# Mutating a Minibinder Against the NETI Protein

The target is the bacterial NETI protein, or possibly one domain of it. Its binding site consists mostly of strands, with a short stretch of loop.

Target sequence: MPKNKNKQQNKSQPNKKRFSVEEGETISACLERMKQAGYQPIRRIEKPIFQENQAGVEPVSQEIIFDAIRIKSEH

Starting minibinder: SNAKSRLISAREFVLMLIRFVESQLRLVSPEEEDFREILNMYLYALRLHLRMAEKASSEEEKDSIYERVARVRRFLMRHVRAFLAQKAAQQ

Folding the sequences together gives this model.
């Protein structure tokens, strides 16, 4: 399959997009997926993941999220 | 049962951290929406622990709350340090 058939979708893509590092994905793989989608990272966000238990709510892990901006291909 | 005496109560410990997070929320720019959201998540967790510390009647209960709050503090400080490191790199 060609990588991306819909050029019209690429033209209507948002200027900013969020990419989360997926389960089983390395940070490097996420950054490559982002580049293939036409985006480059501008900041990294580490959001806590909280788990409820009988005594309350506590942090157990982190989700790594990148804010990304569309790569400009023309001057 | 603890090898060393705690210097402050579980309640005082939680209150100290709540005041710390509230001070961060006053200092952090409104544009830092993601970091402010993270701080509010911690504030919610800490306020829940405060209510539990206020209701605790046994020493086992108080010790358990203290240990949970200590864990929350470690995660909170990691996020604060990461944020500050990112801000320093942007300057």
């Amino acid at each position: 399959m060609p990588k991306n058939k819909n050029k019209q979708q690429n033209k209507s893509q948002p200027n900013k997009k969020r990419f989360s590092v997926e389960e089983g994905e390395t940070i490097s793989a996420c950054l490559e997926r982002m580049k293939q989608a036409g985006y480059q990272p501008i900041r990294r966000i580490e959001k806590p993941i909280f788990q409820e238990n009988q005594a309350g709510v506590e942090p157990v892990s982190q989700e790594i999220i990148f804010d990304a901006i569309r790569i400009k291909s023309e001057h | 049962s603890n090898a060393k005496s705690r210097l402050i109560s579980a309640r005082e410990f939680v209150l100290m951290l709540i005041r710390f997070v509230e001070s961060q929320l006053r200092l952090v720019s409104p544009e830092e929406e993601d970091f402010r959201e993270i701080l509010n998540m911690y504030l919610y967790a800490l306020r829940l622990h405060l209510r539990m510390a206020e209701k605790a009647s046994s020493e086992e209960e108080k010790d358990s709350i203290y240990e949970r709050v200590a864990r929350v503090r470690r995660f909170l400080m990691r996020h604060v340090r990461a944020f500050l490191a990112q801000k320093a790199a942007q300057q």

Binder helices 2 and 3 face a surface that mixes nonpolar target residues (P48, F50, V57, P59) with charged ones (R18, R43, E46, K47, E58). Nothing here is measured; every structure and every effect on binding is computed. Each mutant is made from, and compared with, the best binder so far, called the template.

## 1. R71M

Problem: Is R71M an upgrade?

Solution: No, a predicted downgrade. On binder helix 3, R71 forms a salt bridge with target E58 and a hydrogen bond to the backbone of target P59. Methionine can supply neither, which may explain why the mutant cannot be placed reliably on the target.

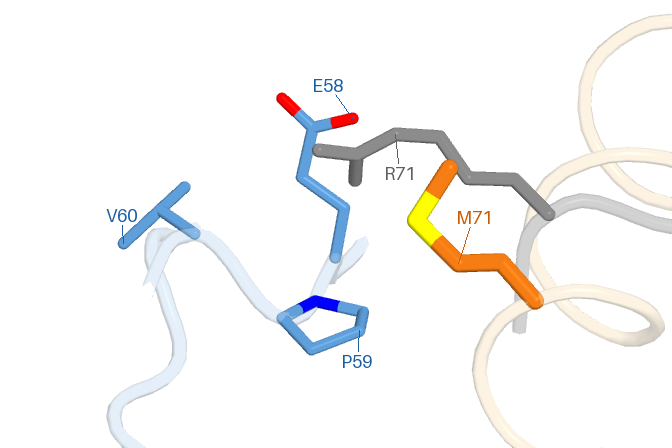
R71M, with the old side chain in gray, the new one in orange, and target E58, P59 and V60 in blue. Only one of the repeated predictions is pictured each time, with dashes for its possible hydrogen bonds; the description keeps to bonds found in a majority of the models.

## 2. R71H

Problem: Label R71H as a gain, a loss or neutral for binding.

Solution: A predicted gain, and the new template. Histidine gives up the salt bridge but keeps the backbone hydrogen bond and rests against target E58 and P59. Binder D34 also gains a salt bridge with target K47. The ring seems to combine polar bonding with close packing.

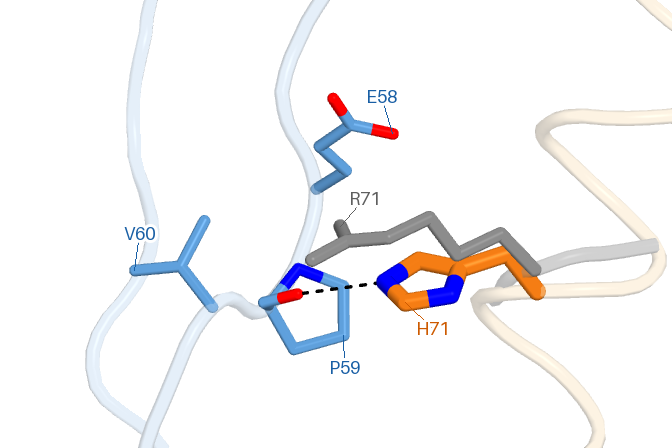
R71H beside target E58, P59 and V60.

## 3. M52Q

Problem: What affinity change is expected for M52Q?

Solution: None to speak of, so M52 stays. On helix 2, methionine lies against target A55 and G56, whereas glutamine hydrogen-bonds to the A55 backbone. That bond may offset the losses, which include the contacts of binder D34 with target K47 and binder H49 with target V57.

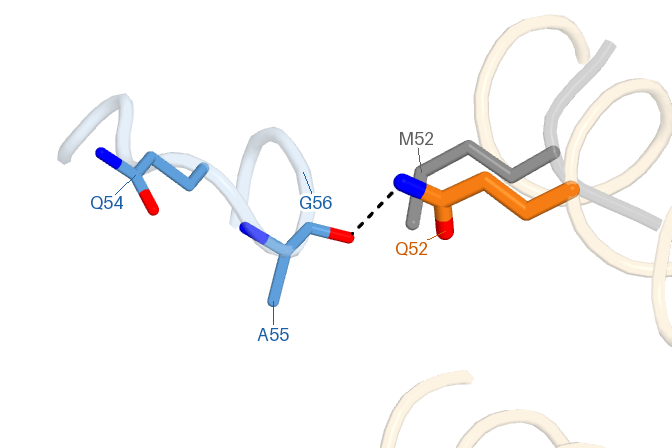
M52Q beside target Q54, A55 and G56.

## 4. V72I

Problem: Might V72I make this a weaker binder?

Solution: Not weaker, just equivalent in the prediction. Valine on helix 3 sits against target P59, while the larger isoleucine only grazes target V57 and P59. The template is unchanged.

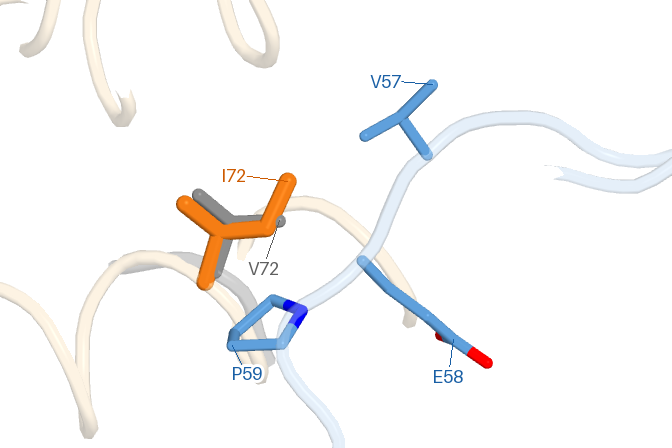
V72I beside target V57, E58 and P59.

## 5. Y42F

Problem: Assess whether Y42F damages binding.

Solution: It doesn't; predicted binding improves, and F42 joins the template. Without its hydroxyl, this helix 2 ring still meets target P48 and F50 and now reaches P59, suggesting that the patch prefers a wholly nonpolar partner. Elsewhere, binder H79 gains contact with target K47, while binder M52 loses target G56 and binder Q86 loses its bond to target R44.

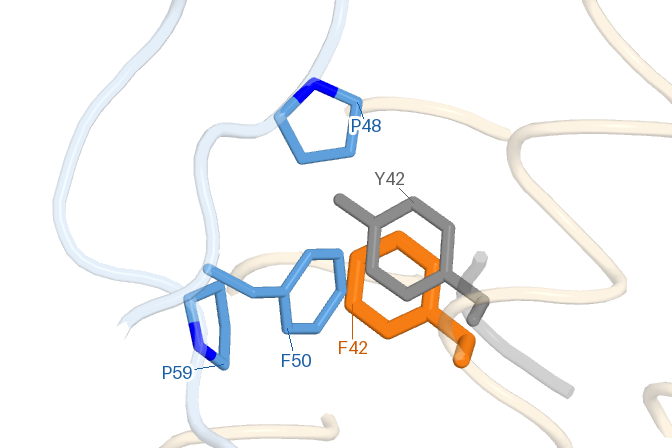
Y42F beside target P48, F50 and P59.

## 6. E37I and F42Y

Problem: Is E37I with F42Y an upgrade?

Solution: No, a computed downgrade. Isoleucine forfeits the helix 2 salt bridge to target K47, and tyrosine loses target P59. New links, including those from binder R78 to target E46 and Q62, do not compensate. F42Y undoes a favorable mutation, so the separate cost of E37I is unknown.

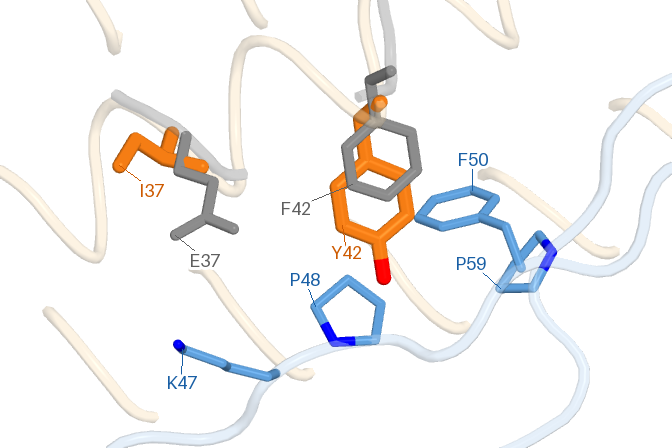
E37I and F42Y beside target K47, P48, F50 and P59.

## 7. A45G

Problem: Is A45G a gain, a loss or neutral?

Solution: A large predicted loss, with no dependable bound arrangement. Glycine removes the methyl group that touches target F50, and its flexibility may also loosen helix 2.

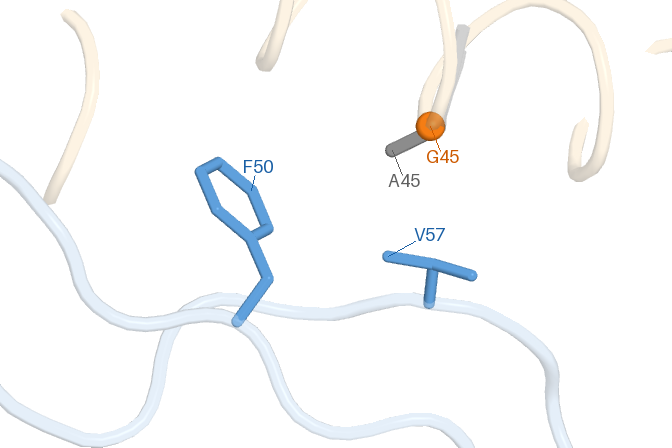
A45G beside target F50 and V57.

## 8. M41I

Problem: What is the expected affinity change for M41I?

Solution: A decrease. Methionine on helix 2 spans target P48 and F50, but the shorter, branched isoleucine reaches only F50. Although some contacts appear elsewhere, binder H71 loses its backbone hydrogen bond and binder D34 its bridge to target K47. Reach and flexibility probably matter here.

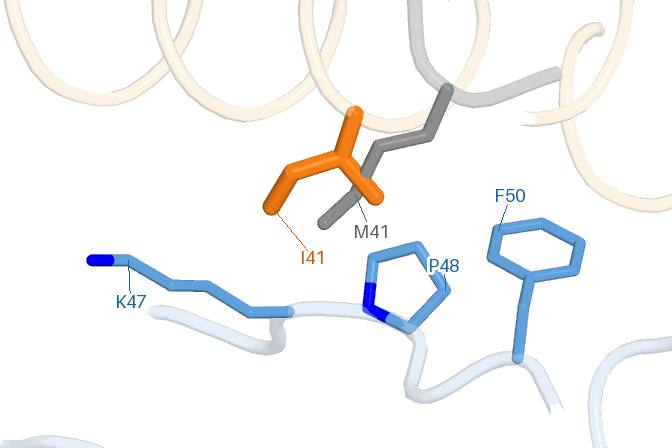
M41I beside target K47, P48 and F50.

## 9. E37F

Problem: Could E37F weaken the binder?

Solution: Yes, it is predicted to be far weaker. The salt bridge to target K47 becomes impossible, and the binder's placement turns uncertain. Both mutants lacking this glutamate fare worse, suggesting that the charge pair matters.

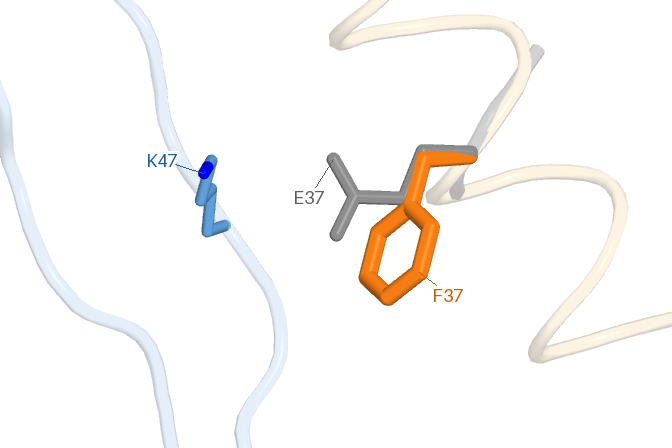
E37F beside target K47.

## 10. F75P

Problem: Assess whether F75P harms binding.

Solution: It does; modelled binding suffers badly, and no convincing complex emerges. The ring that covers target P59 and V60 is gone, and proline, lacking a backbone amide hydrogen, probably distorts helix 3 as well.

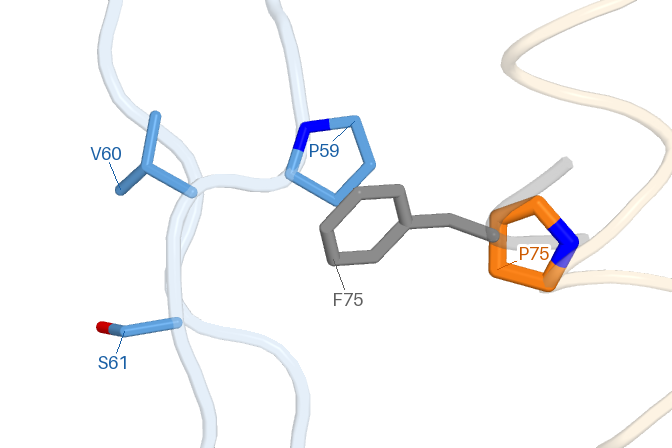
F75P beside target P59, V60 and S61.

## 11. F75W

Problem: Is F75W an upgrade?

Solution: Yes, a predicted upgrade, which the template adopts. Tryptophan keeps target P59 and V60 and extends to S61, so its broader ring plausibly covers the strand better. Binder M52 regains target G56, though binder R68 and H79 stop packing against target E58 and K47, respectively.

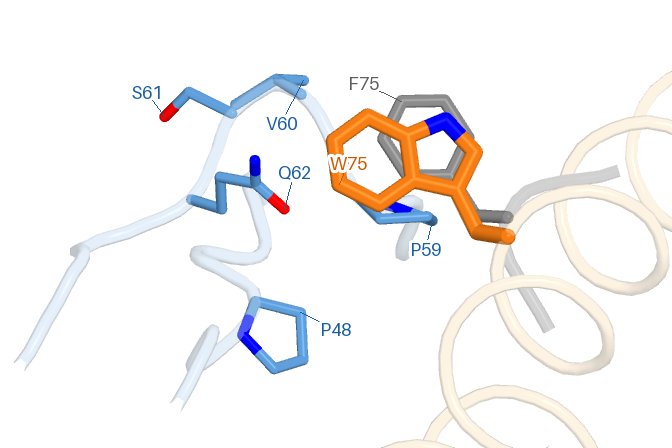
F75W beside target P48, P59, V60, S61 and Q62.

## 12. Y44L

Problem: Label Y44L as a gain, a loss or neutral.

Solution: A large computed loss. Tyrosine on helix 2 only brushes target E52 and V57, and leucine makes no lasting contact. So small a change in contacts does not explain the size of the drop.

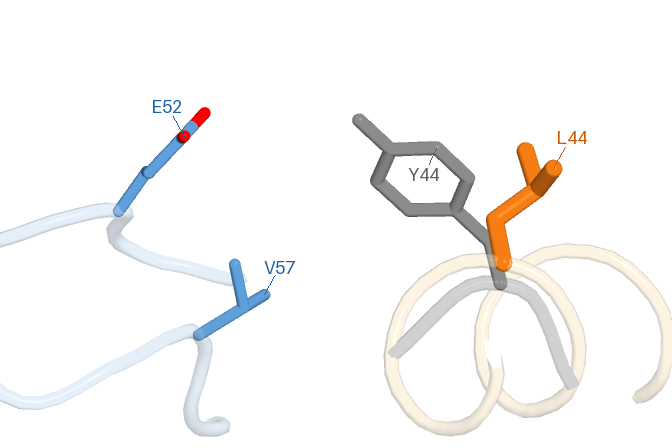
Y44L beside target E52 and V57.

## 13. D34S

Problem: How is affinity expected to change with D34S?

Solution: It is expected to fall steeply, with no trustworthy placement of the binder. On helix 2, D34 forms salt bridges with target R18 and R43 and touches I45. Neutral serine cannot pair charges with those arginines, which apparently outweighs any relief of repulsion from nearby target D67.

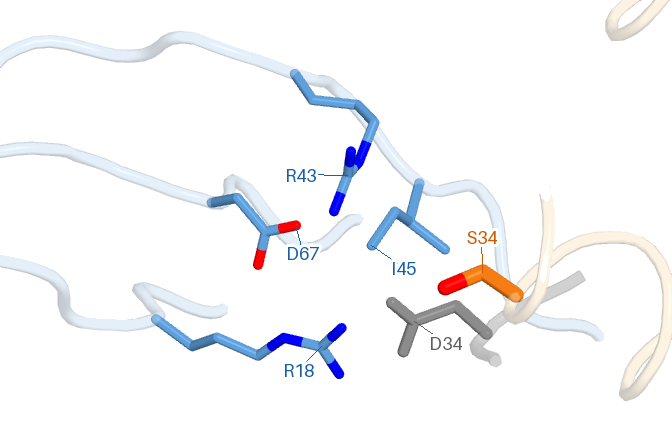
D34S beside target R18, R43, I45 and D67.

## 14. Y44K and Q86I

Problem: Might Y44K with Q86I give a weaker binder?

Solution: Yes, weaker by prediction. Lysine loses tyrosine's light touch on target E52 and V57 and forms no steady salt bridge. On helix 3, glutamine skims target R43 and R44, and isoleucine only R44. Neither mutation can be blamed separately.

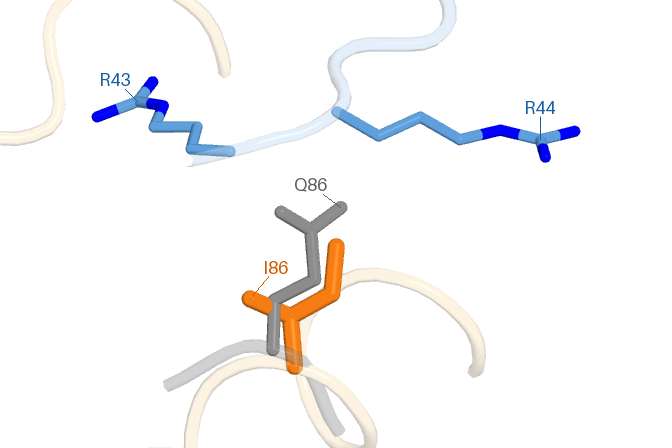
Q86I beside target R43 and R44.

## 15. L48V

Problem: Assess whether L48V damages binding.

Solution: It doesn't; computed binding improves, and V48 enters the template. Both side chains meet target V57 from helix 2, but their neighbors change. Binder Y44 now packs against target E52 and hydrogen-bonds to it, while binder H49 trades packing against target V57 for a bond to its backbone. The smaller valine may let these neighbors settle closer.

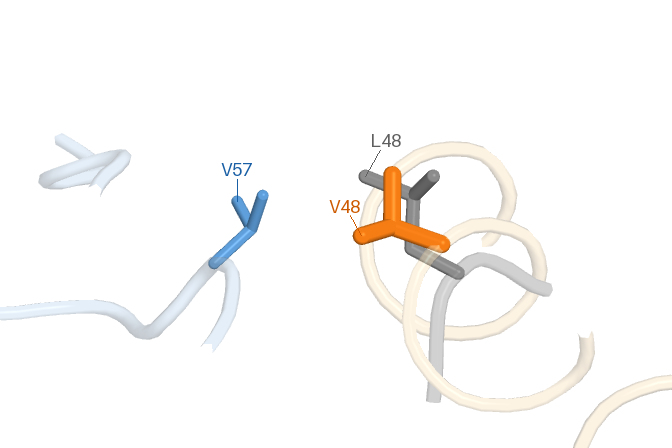
L48V beside target V57.

## 16. H71R

Problem: Is H71R an upgrade on this template?

Solution: No, more of a predicted sidegrade, so H71 stays. Arginine restores the salt bridge to target E58 but loses histidine's packing there and the bond to the target P59 backbone. Histidine's earlier advantage seems to depend on the surrounding residues.

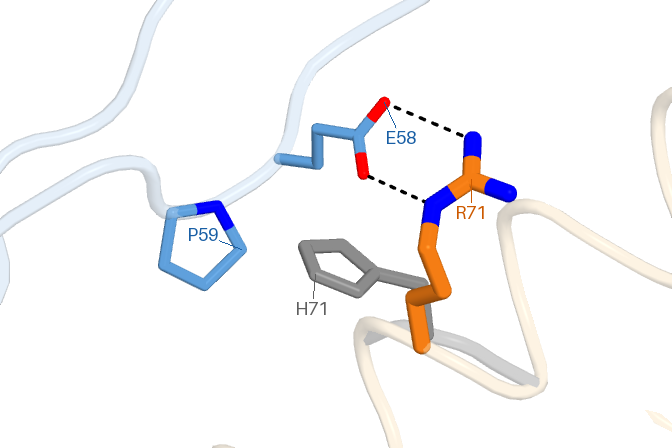
H71R beside target E58 and P59.

## 17. V72I and H79L

Problem: Is V72I with H79L a gain, a loss or neutral?

Solution: A predicted gain, and both are kept. These helix 3 positions retain their partners: target E58 for binder I72, and target E46 and P48 for binder L79. Binder W75 adds target Q62, and binder Q86 again bonds to the target R44 backbone, perhaps because the helix seats better. V72I alone is neutral on an earlier template, but H79L is never tried alone, so the credit belongs to the pair.

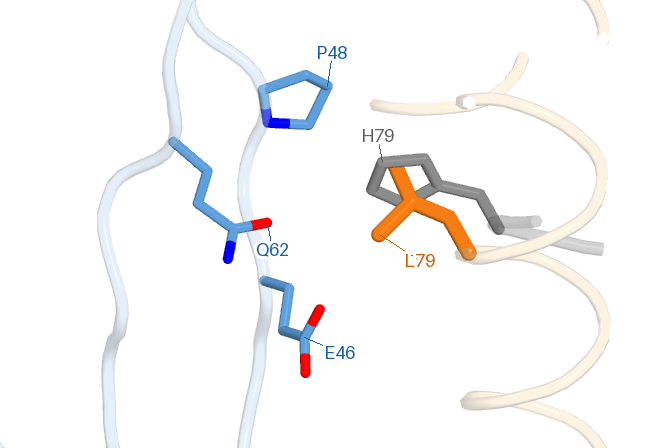
H79L beside target E46, P48 and Q62.

## What the target wants

The best design carries Y42F, L48V, R71H, V72I, F75W and H79L. It is predicted to bind far better than the starting design, with a confidently modelled interface.

Final sequence: SNAKSRLISAREFVLMLIRFVESQLRLVSPEEEDFREILNMFLYALRVHLRMAEKASSEEEKDSIYERVAHIRRWLMRLVRAFLAQKAAQQ

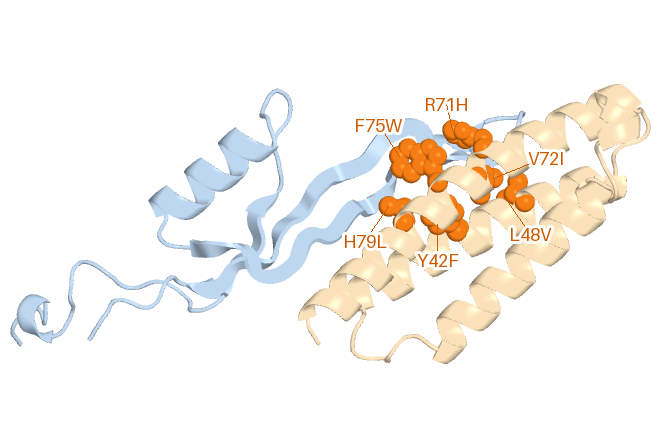
The final complex, with the target in pale blue, the binder in pale orange, and side chains that differ from the start as orange spheres.

On binder helix 2, the predictions favor acidic D34 and E37 opposite target R18 and K47. They favor nonpolar I38, M41, F42 and A45 over target P48 and F50, with compact V48 against target V57 and Y44 reaching target E52.

On helix 3, they favor a broad aromatic at 75, the I72 and L79 combination, and histidine or arginine at 71 to make a polar contact with target E58 or P59.

They argue against removing either acid, replacing binder Y44 with leucine, or putting isoleucine at 41 or methionine at 71. Glycine at 45 and proline at 75, which remove packing and tend to disrupt helices, are strongly disfavored.